The binder covers a patch on a bacterial MarR family transcriptional regulator made up of two helical stretches, a loop with accessible backbone, and neighbouring strands that display a tryptophan. Nonpolar side chains lie among acidic and basic ones across this surface. The binder is a 65-residue, arginine-rich minibinder with two helices.

Target sequence: MSTSDHRIFSPTALHEPMMPSLGGMLGRVHRQWRTAITKAVTPLGITEARWTVMVHLSKLGEGCTQGALAADLCIEMPSLSRTLSQLEAQRLIERRSVDGDRRARSLWFTPAGIDCLRELEARIESVRQHLYRGLSDERLNALADSLGIIESNARQLIRPNEPEERSQ

Starting binder sequence: STRRLLRIFDRLRIIRRAARELNEELRRRLRRGIGPGRTRRMIRRVERIIRVLSRIMHPIFDRIF

Backbone model:
Amino acid sequence: MSTSDHRIFSPTALHEPMMPSLGGMLGRVHRQWRTAITKAVTPLGITEARWTVMVHLSKLGEGCTQGALAADLCIEMPSLSRTLSQLEAQRLIERRSVDGDRRARSLWFTPAGIDCLRELEARIESVRQHLYRGLSDERLNALADSLGIIESNARQLIRPNEPEERSQ
Amino acid sequence: STRRLLRIFDRLRIIRRAARELNEELRRRLRRGIGPGRTRRMIRRVERIIRVLSRIMHPIFDRIF
């Protein structure tokens, strides 16, 4: 909640409604989306941190290192290490020695981990379908295009001398 | 549909995992000195297959998640 002028909350005093920023709205939608997924996967006994790690391991592929996974997740190694230990304690993943570097270990799903991942992916897809109710493919594509433009403009502000990057 | 994409992604993941398992075995053979030139060539070929699979899978992942 903003601590700005309380007259903004009195329509008679200002005659102009306070509109949330698009950035604030995007942040709120993203958080609600993640919360919806976390609630949908509650029966699997998996926290947000754990399902996020499992999904990104599935993306990068089994055999990747912890360092590659941390980079993809944009998180610090100690946080990732804690989550991986929790997944290992649940017997959902295992760590194997990487050939040629006995200190590096590669990450793999166990059979139980694969079963859990498949259920997790199905529930995430179901949440996505529910969130898209009332939106045509045309509107979803237009939304995605708009978000892509905003992201590209944001990257230019952050790194103004880099060429534009195309998603996909 | 996203359900069809999820099934495709799952099948490709199985194939990619098998390729990664094969490379793990090939690297064990290399450590033992078994046909090192041929073994290295096989590893490179399998790594190329994994890269192709990942290139196909990453856009599908982005559409699912």
């Amino acid at each position: 909640m903003s601590t700005s002028d309380h007259r903004i909350f009195s329509p008679t005093a200002l005659h102009e409604p306070m509109m949330p920023s698009l950035g604030g709205m995007l942040g709120r939608v993203h958080r609600q989306w993640r919360t919806a997924i976390t609630k949908a996967v509650t029966p699997l006994g998996i926290t947000e941190a754990r399902w996020t790690v499992m999904v990104h391991l599935s993306k990068l592929g089994e055999g990747c290192t912890q360092g590659a996974l941390a980079a993809d997740l944009c998180i610090e190694m100690p946080s990732l290490s804690r989550t991986l230990s929790q997944l290992e304690a649940q017997r959902l993943i295992e760590r194997r020695s990487v050939d040629g570097d006995r200190r590096a270990r590669s990450l793999w799903f166990t059979p139980a981990g694969i079963d859990c991942l498949r259920e997790l992916e199905a529930r995430i897809e179901s949440v996505r379908q529910h969130l898209y109710r009332g939106l045509s493919d045309e509107r979803l594509n237009a939304l995605a295009d708009s978000l892509g433009i905003i992201e590209s403009n944001a990257r230019q502000l952050i790194r103004p001398n880099e060429p534009e990057e195309r998603s996909q | 549909s996203t359900r069809r994409l999820l099934r495709i992604f799952d099948r490709l993941r199985i194939i990619r995992r098998a390729a990664r398992e094969l490379n793990e075995e090939l690297r064990r053979r290399l450590r033992r000195g078994i046909g090192p030139g041929r073994t290295r060539r096989m590893i490179r070929r399998v790594e190329r297959i994994i890269r192709v699979l990942s290139r196909i899978m990453h856009p599908i992942f982005d559409r699912i998640f």

All structures and changes in binding described here are computed predictions, not measurements. Each trial makes one or two substitutions in the incumbent, meaning the best design so far, and is judged against it.

Trial 1 changes binder Glu24 to Asp and Phe61 to Trp. Glu24, on the first helix, forms a salt bridge with target Arg96 and rests against Trp108, while Phe61, on the second, lies against target Val55 and Lys59. The variant is a better predicted binder and becomes the incumbent. Trp61 keeps the old ring's partners, reaches target His56, and hydrogen bonds to Ser58 and the Val55 backbone. The shorter Asp24 loses the salt bridge and only grazes target Trp108. A larger ring with a hydrogen bond donor seems the likelier source of the gain, though the two substitutions are not tested separately.

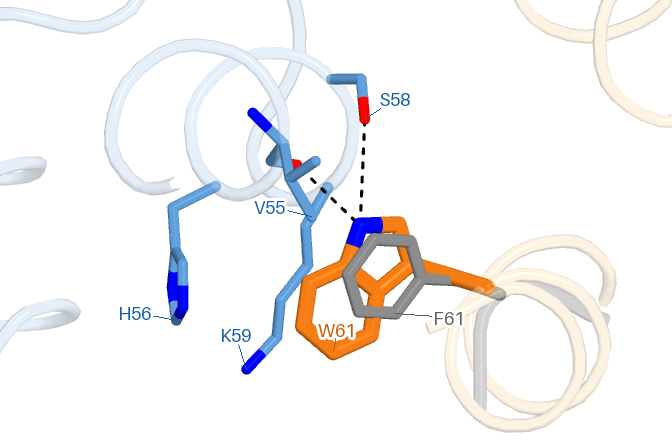
Binder Phe61 to Trp, with the old side chain in gray, the new one in orange, and target Val55, His56, Ser58 and Lys59 in blue. Dashes in these pictures mark polar contacts in a single prediction; the text follows the consensus of the predictions, so the two can differ.

Trial 2 changes Arg13 to Trp in the binder's first helix. The arginine pairs with target Glu62 and touches Ile114, but also sits near the like charge of Arg118. The modelled interface deteriorates sharply. The variant has no reliable placement on the target, so its contacts cannot be read. Plausibly, a rigid, neutral ring cannot replace a flexible chain that offers both packing and a positive tip.

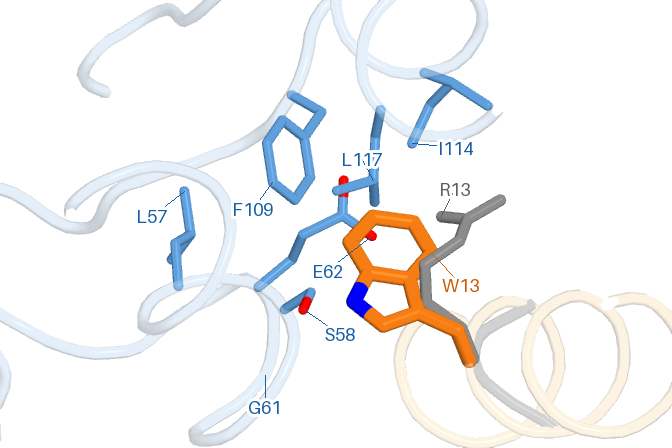
Binder Arg13 to Trp, overlaid on the incumbent's pose, among target residues including Ser58, Glu62, Ile114 and Leu117.

Trial 3 combines Arg13 to Asp with Arg63 to Trp. Binder Arg13 has its salt bridge to target Glu62, and binder Arg63, on the second helix, hydrogen bonds through its backbone to target Arg128. This is a far poorer predicted binder, again without a dependable pose. An aspartate at position 13 could be repelled by target Glu62, although the new tryptophan may share the blame.

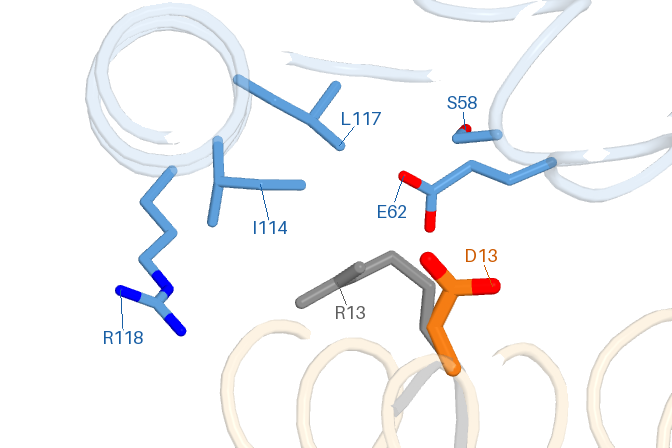
Binder Arg13 to Asp, overlaid on the incumbent's pose, with target Ser58, Glu62, Ile114, Leu117 and Arg118.

Trial 4 changes Ile64 to Leu near the end of the binder's second helix, where the isoleucine's contact is a hydrogen bond from its backbone to target Arg128. The modelled interface improves, and Leu64 is carried forward. It keeps that bond and adds packing against target Glu121. Farther away, binder Arg20 gains hydrogen bonds to the backbone of target Leu60, Gly61 and Glu62. Leucine branches farther from the main chain than isoleucine does, which probably helps it reach the target and may also suit the helix.

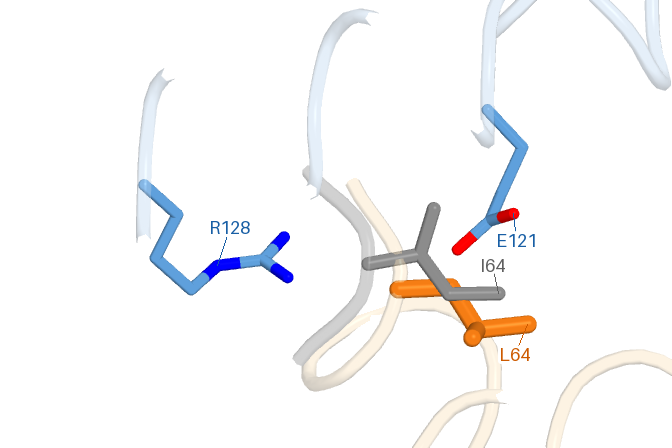
Binder Ile64 to Leu beside target Glu121 and Arg128.

Trial 5 pairs Glu21 to Ile with Trp61 to Gln. Binder Glu21 forms a salt bridge with target Arg96 and leans on Trp108, while binder Trp61 engages target Val55, His56, Ser58 and Lys59. The result is a much poorer predicted binder, for which no trustworthy pose emerges. Removing a charge pair and a broad aromatic surface together probably weakens two separate parts of the interface, but the cost of each is unknown.

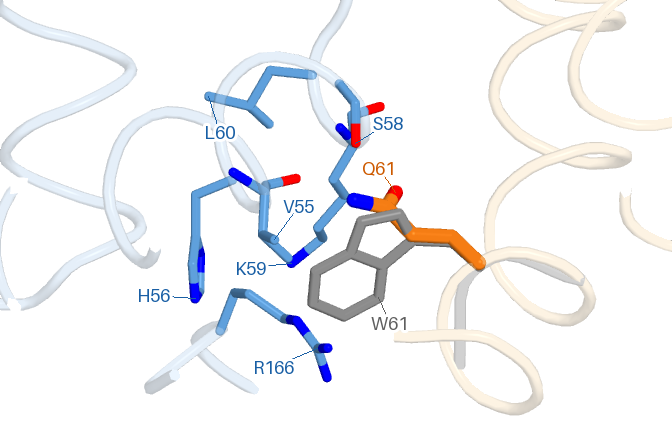
Binder Trp61 to Gln, overlaid on the incumbent's pose, near target residues including Val55, His56, Ser58 and Lys59.

Trial 6 makes two substitutions in the binder's first helix, Arg20 to Lys and Asp24 to Gly. Arg20 bonds to the target backbone from Leu60 to Glu62 and lies against Gly63, whereas Asp24 only brushes target Trp108. The modelled interface deteriorates. Lys20 preserves the backbone bonds but shifts its packing to target Glu62, and Gly24 makes no lasting contact. Binder Phe9 also loses its packing on target Ser58, and binder Trp61 its hydrogen bond to that serine. Glycine may loosen the helix, or lysine may fit the loop less well than arginine's flat guanidinium group.

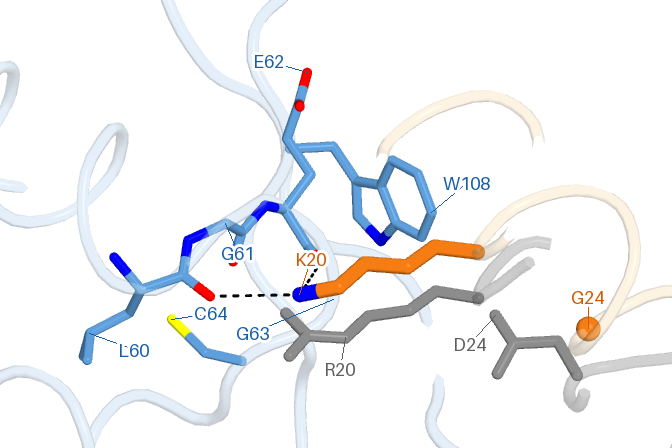
Binder Arg20 to Lys and Asp24 to Gly, with target Leu60 through Cys64 and Trp108.

Trial 7 changes binder Leu64 to Ser, replacing the side chain that rests on target Glu121. The variant is a poorer predicted binder. Serine retains the backbone hydrogen bond to target Arg128 but gives up the packing. Since isoleucine also lacks that contact, leucine's advantage appears to come from nonpolar bulk of a shape that reaches the glutamate.

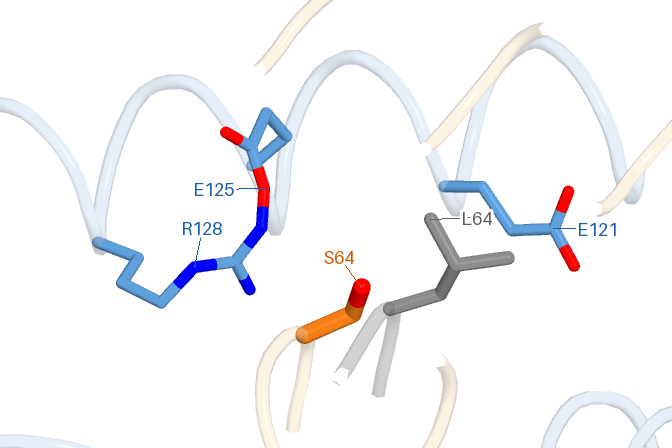
Binder Leu64 to Ser, with target Glu121, Glu125 and Arg128.

Trial 8 changes binder Asp24 to His, where the aspartate has only a glancing contact with target Trp108. The modelled interface is essentially unchanged in quality, so the incumbent keeps Asp24. Histidine settles against target Gly63 and Trp108 to no evident benefit, which suggests that extra contact here counts for little.

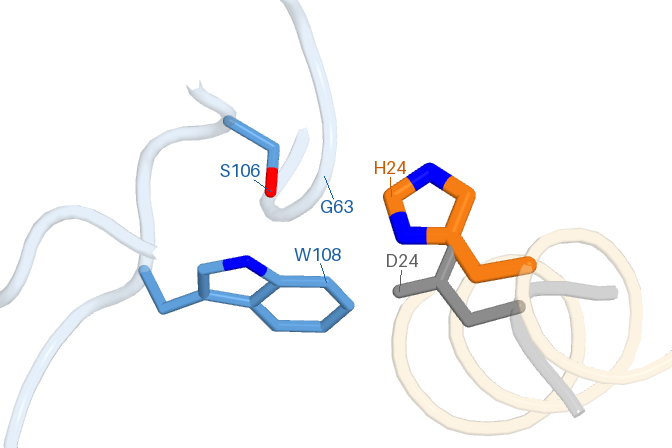
Binder Asp24 to His near target Gly63, Ser106 and Trp108.

Trial 9 changes Asp62 to Thr on the binder's second helix. The aspartate has no persistent contact with the target. The modelled interface deteriorates severely. Threonine has none either, so the local contacts do not explain the result. Elsewhere, binder Phe9, Arg13 and His58 lose contacts with target Ser58, Ile114 and Lys59, respectively. One possibility is that trading an acid for a beta-branched residue unsettles the end of a helix in this very basic binder.

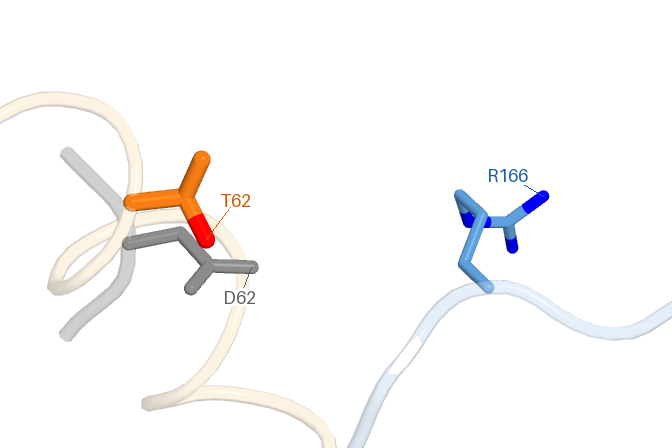
Binder Asp62 to Thr, shown with target Arg166.

Trial 10 changes Leu6 to Trp, early in the binder's first helix, where leucine touches target Glu121. This gives a better predicted binder, which takes over as the incumbent. The indole spreads across target Leu117, Arg118 and Glu121. Binder Thr2 gains a hydrogen bond to target Glu121 and binder Arg63 a salt bridge to target Glu125, while binder Asp10 loses its bridge to target Arg118. The broad ring probably helps by covering both the leucine and the hydrocarbon stems of its charged neighbours.

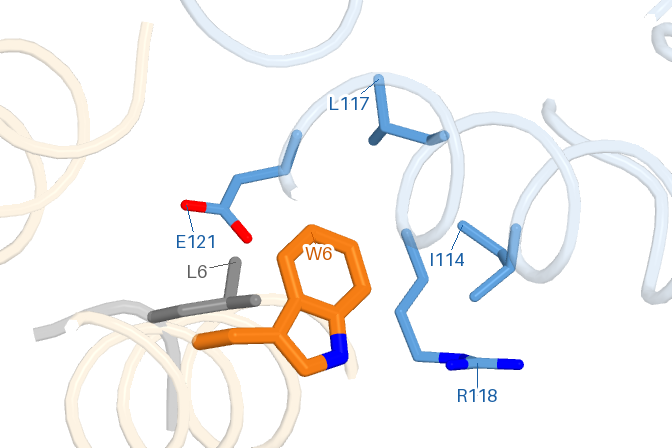
Binder Leu6 to Trp, with target Ile114, Leu117, Arg118 and Glu121.

Trial 11 combines Trp6 to Lys with Arg31 to Gln. Binder Trp6 covers target Leu117, Arg118 and Glu121, and binder Arg31 touches target Asp99. The modelled interface deteriorates. Lys6 forms salt bridges with target Glu121 and Glu125 but no longer covers Leu117 or Arg118. Because binder Gln31 still touches target Asp99, lost packing at position 6 is the more likely cause, though it is not isolated.

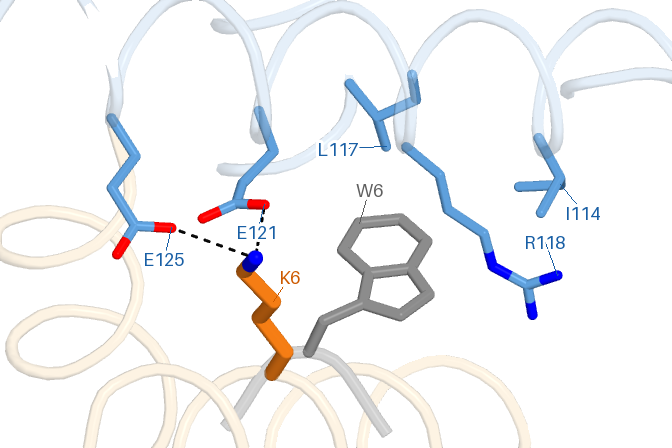
Binder Trp6 to Lys, with target Ile114, Leu117, Arg118, Glu121 and Glu125.

Trial 12 changes binder Trp6 to Arg and Arg63 to Tyr. Trp6 lies on the patch around target Leu117, while Arg63 pairs with target Glu125 and bonds through its own backbone to target Arg128. A poorer predicted binder results. Arg6 bridges to target Glu121 and Glu125 as lysine does, and Tyr63 keeps only the backbone bond. Either substitution could be responsible, but new charge pairs again seem not to make up for the contacts surrendered.

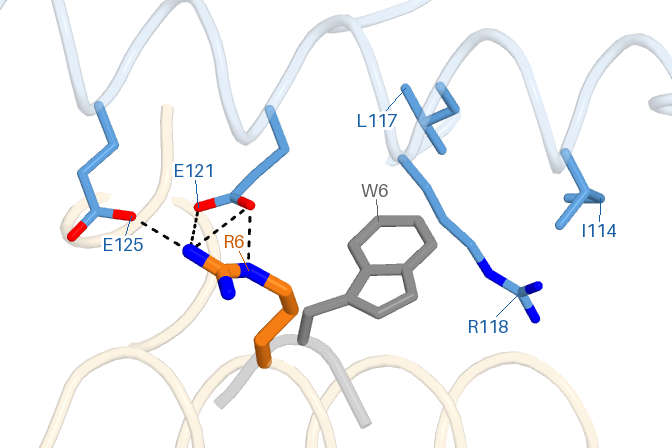
Binder Trp6 to Arg beside target Ile114, Leu117, Arg118, Glu121 and Glu125.

Trial 13 changes Thr2 to Asn and Leu64 to Arg. Binder Thr2 hydrogen bonds to target Glu121 and touches Glu125, and binder Leu64 also rests on target Glu121. The modelled interface deteriorates greatly, and the binder shifts position. Arg64 forms a salt bridge with target Glu121, while Asn2 only skims target Glu125, Arg128 and Tyr132. Binder Trp6 comes away from target Leu117 and Arg118, so the shift, whichever substitution drives it, probably costs more than the new bridge returns.

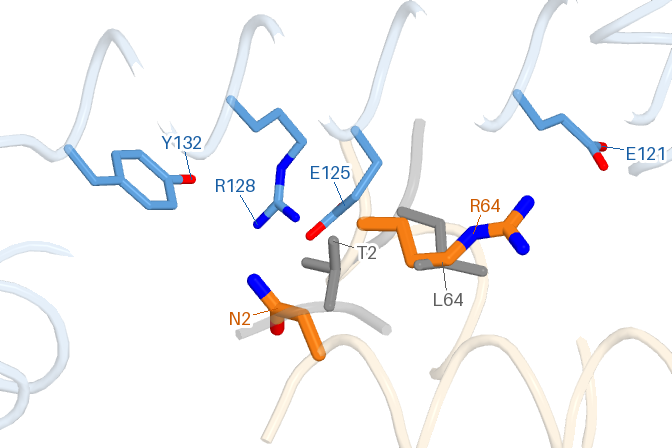
Binder Leu64 to Arg and Thr2 to Asn, with the incumbent overlaid on the new pose, near target Glu121, Glu125, Arg128 and Tyr132.

Trial 14 changes Phe65 to Tyr at the binder's C terminus, where the ring nestles among target Val55, Leu117, Glu121 and Ile124. The variant is a far poorer predicted binder. Tyrosine makes only faint contact with target Ile124 and Arg128, and binder Trp6 loses target Leu117. The likely reason is that this mostly nonpolar site cannot accommodate the added hydroxyl, which needs both room and a hydrogen bond partner.

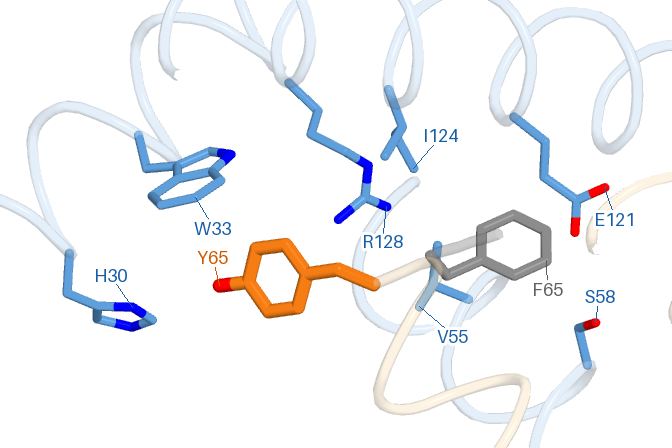
Binder Phe65 to Tyr among target residues including Val55, Glu121, Ile124 and Arg128.

Trial 15 changes binder Trp61 to His. The tryptophan lies against target Val55, Ser58 and Lys59, hydrogen bonding to Ser58 and the Val55 backbone. The variant is a comparable predicted binder, and Trp61 stays. Histidine reproduces those contacts and adds a bond to the backbone of target Lys59, suggesting that a ring able to hydrogen bond matters more here than size.

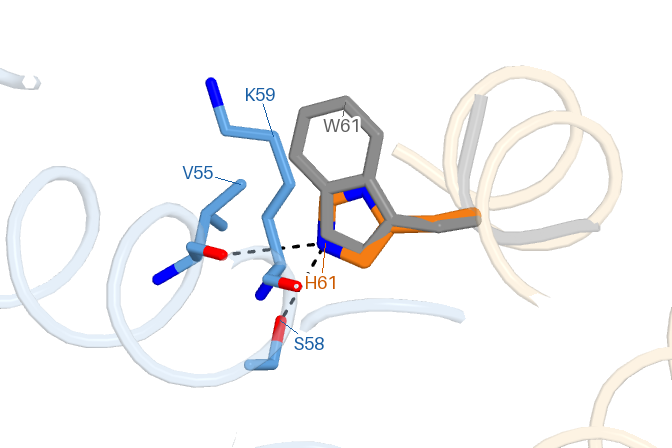
Binder Trp61 to His, with target Val55, Ser58 and Lys59.

Trial 16 changes binder Arg13 to Lys. The arginine lies along target Glu62 and Ile114 and forms a salt bridge with the glutamate. The modelled interface deteriorates. Lysine pairs with target Glu121 instead, and binder Trp6 loses its packing on target Leu117 and Arg118. Positive charge alone thus seems insufficient, and arginine's reach and shape probably keep that charge directed at the loop.

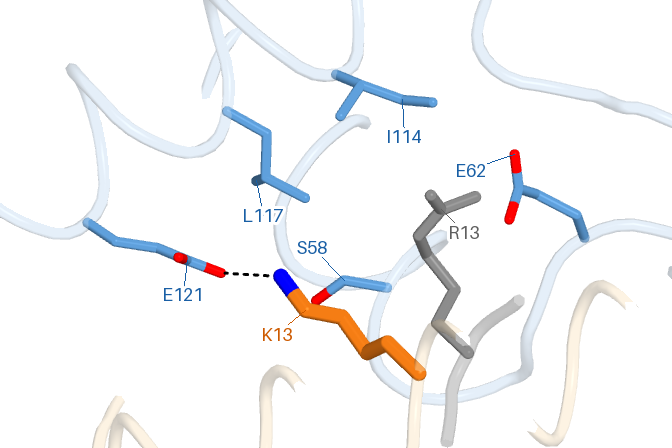
Binder Arg13 to Lys, with target Ser58, Glu62, Ile114, Leu117 and Glu121.

Trial 17 changes binder Arg20 to Trp. The arginine bonds to the backbone of target Leu60, Gly61 and Glu62 and touches Gly63 and Trp108. This is a poorer predicted binder. Tryptophan keeps the packing and the bond to target Glu62 but loses those to Leu60 and Gly61, presumably because an indole cannot donate hydrogen bonds in several directions as a guanidinium can.

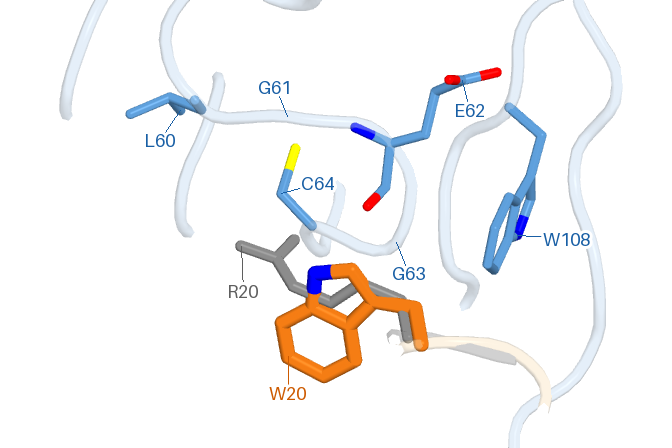
Binder Arg20 to Trp, with target Leu60 through Cys64 and Trp108.

The best design overall comes from trial 10 and carries Leu6 to Trp, Glu24 to Asp, Phe61 to Trp and Ile64 to Leu. It is a far better predicted binder than the starting design, and its interface is modelled with confidence.

Final binder sequence: STRRLWRIFDRLRIIRRAARELNDELRRRLRRGIGPGRTRRMIRRVERIIRVLSRIMHPIWDRLF

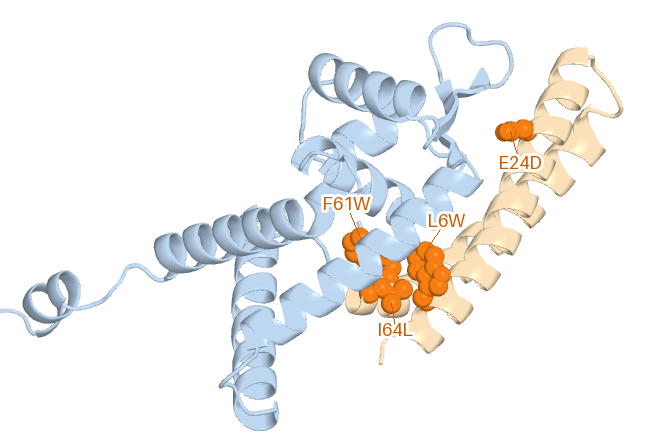
The whole final complex, with the target in pale blue, the binder in pale orange, and side chains that differ from the start as orange spheres.

Against this target, the predictions favor nonpolar cover over the helix running from Leu117 to Ile124, supplied by tryptophan at binder position 6, leucine at 64 and phenylalanine at 65. Beside target Val55, Ser58 and Lys59, they favor a hydrogen bonding ring at binder position 61, either tryptophan or histidine. The target loop around Glu62 is best served by arginines, at binder position 13 for the salt bridge and at 20 for the backbone. The best model also uses binder Arg16 at the backbone of target Ser58, binder Arg17 at target Glu62 and Trp108, and binder Glu21 at target Arg96, though none is tested alone. Binder position 24 accepts aspartate or histidine about equally.

The predictions argue against tyrosine at binder position 65, serine at 64, tryptophan at 20, and replacing Arg13 even with lysine. Variants that trade packing at 6 or 64 for salt bridges also fare worse, although each carries a second substitution. Binder Asp62 is worth keeping too, since threonine there is very costly in the model even though neither residue steadily touches the target.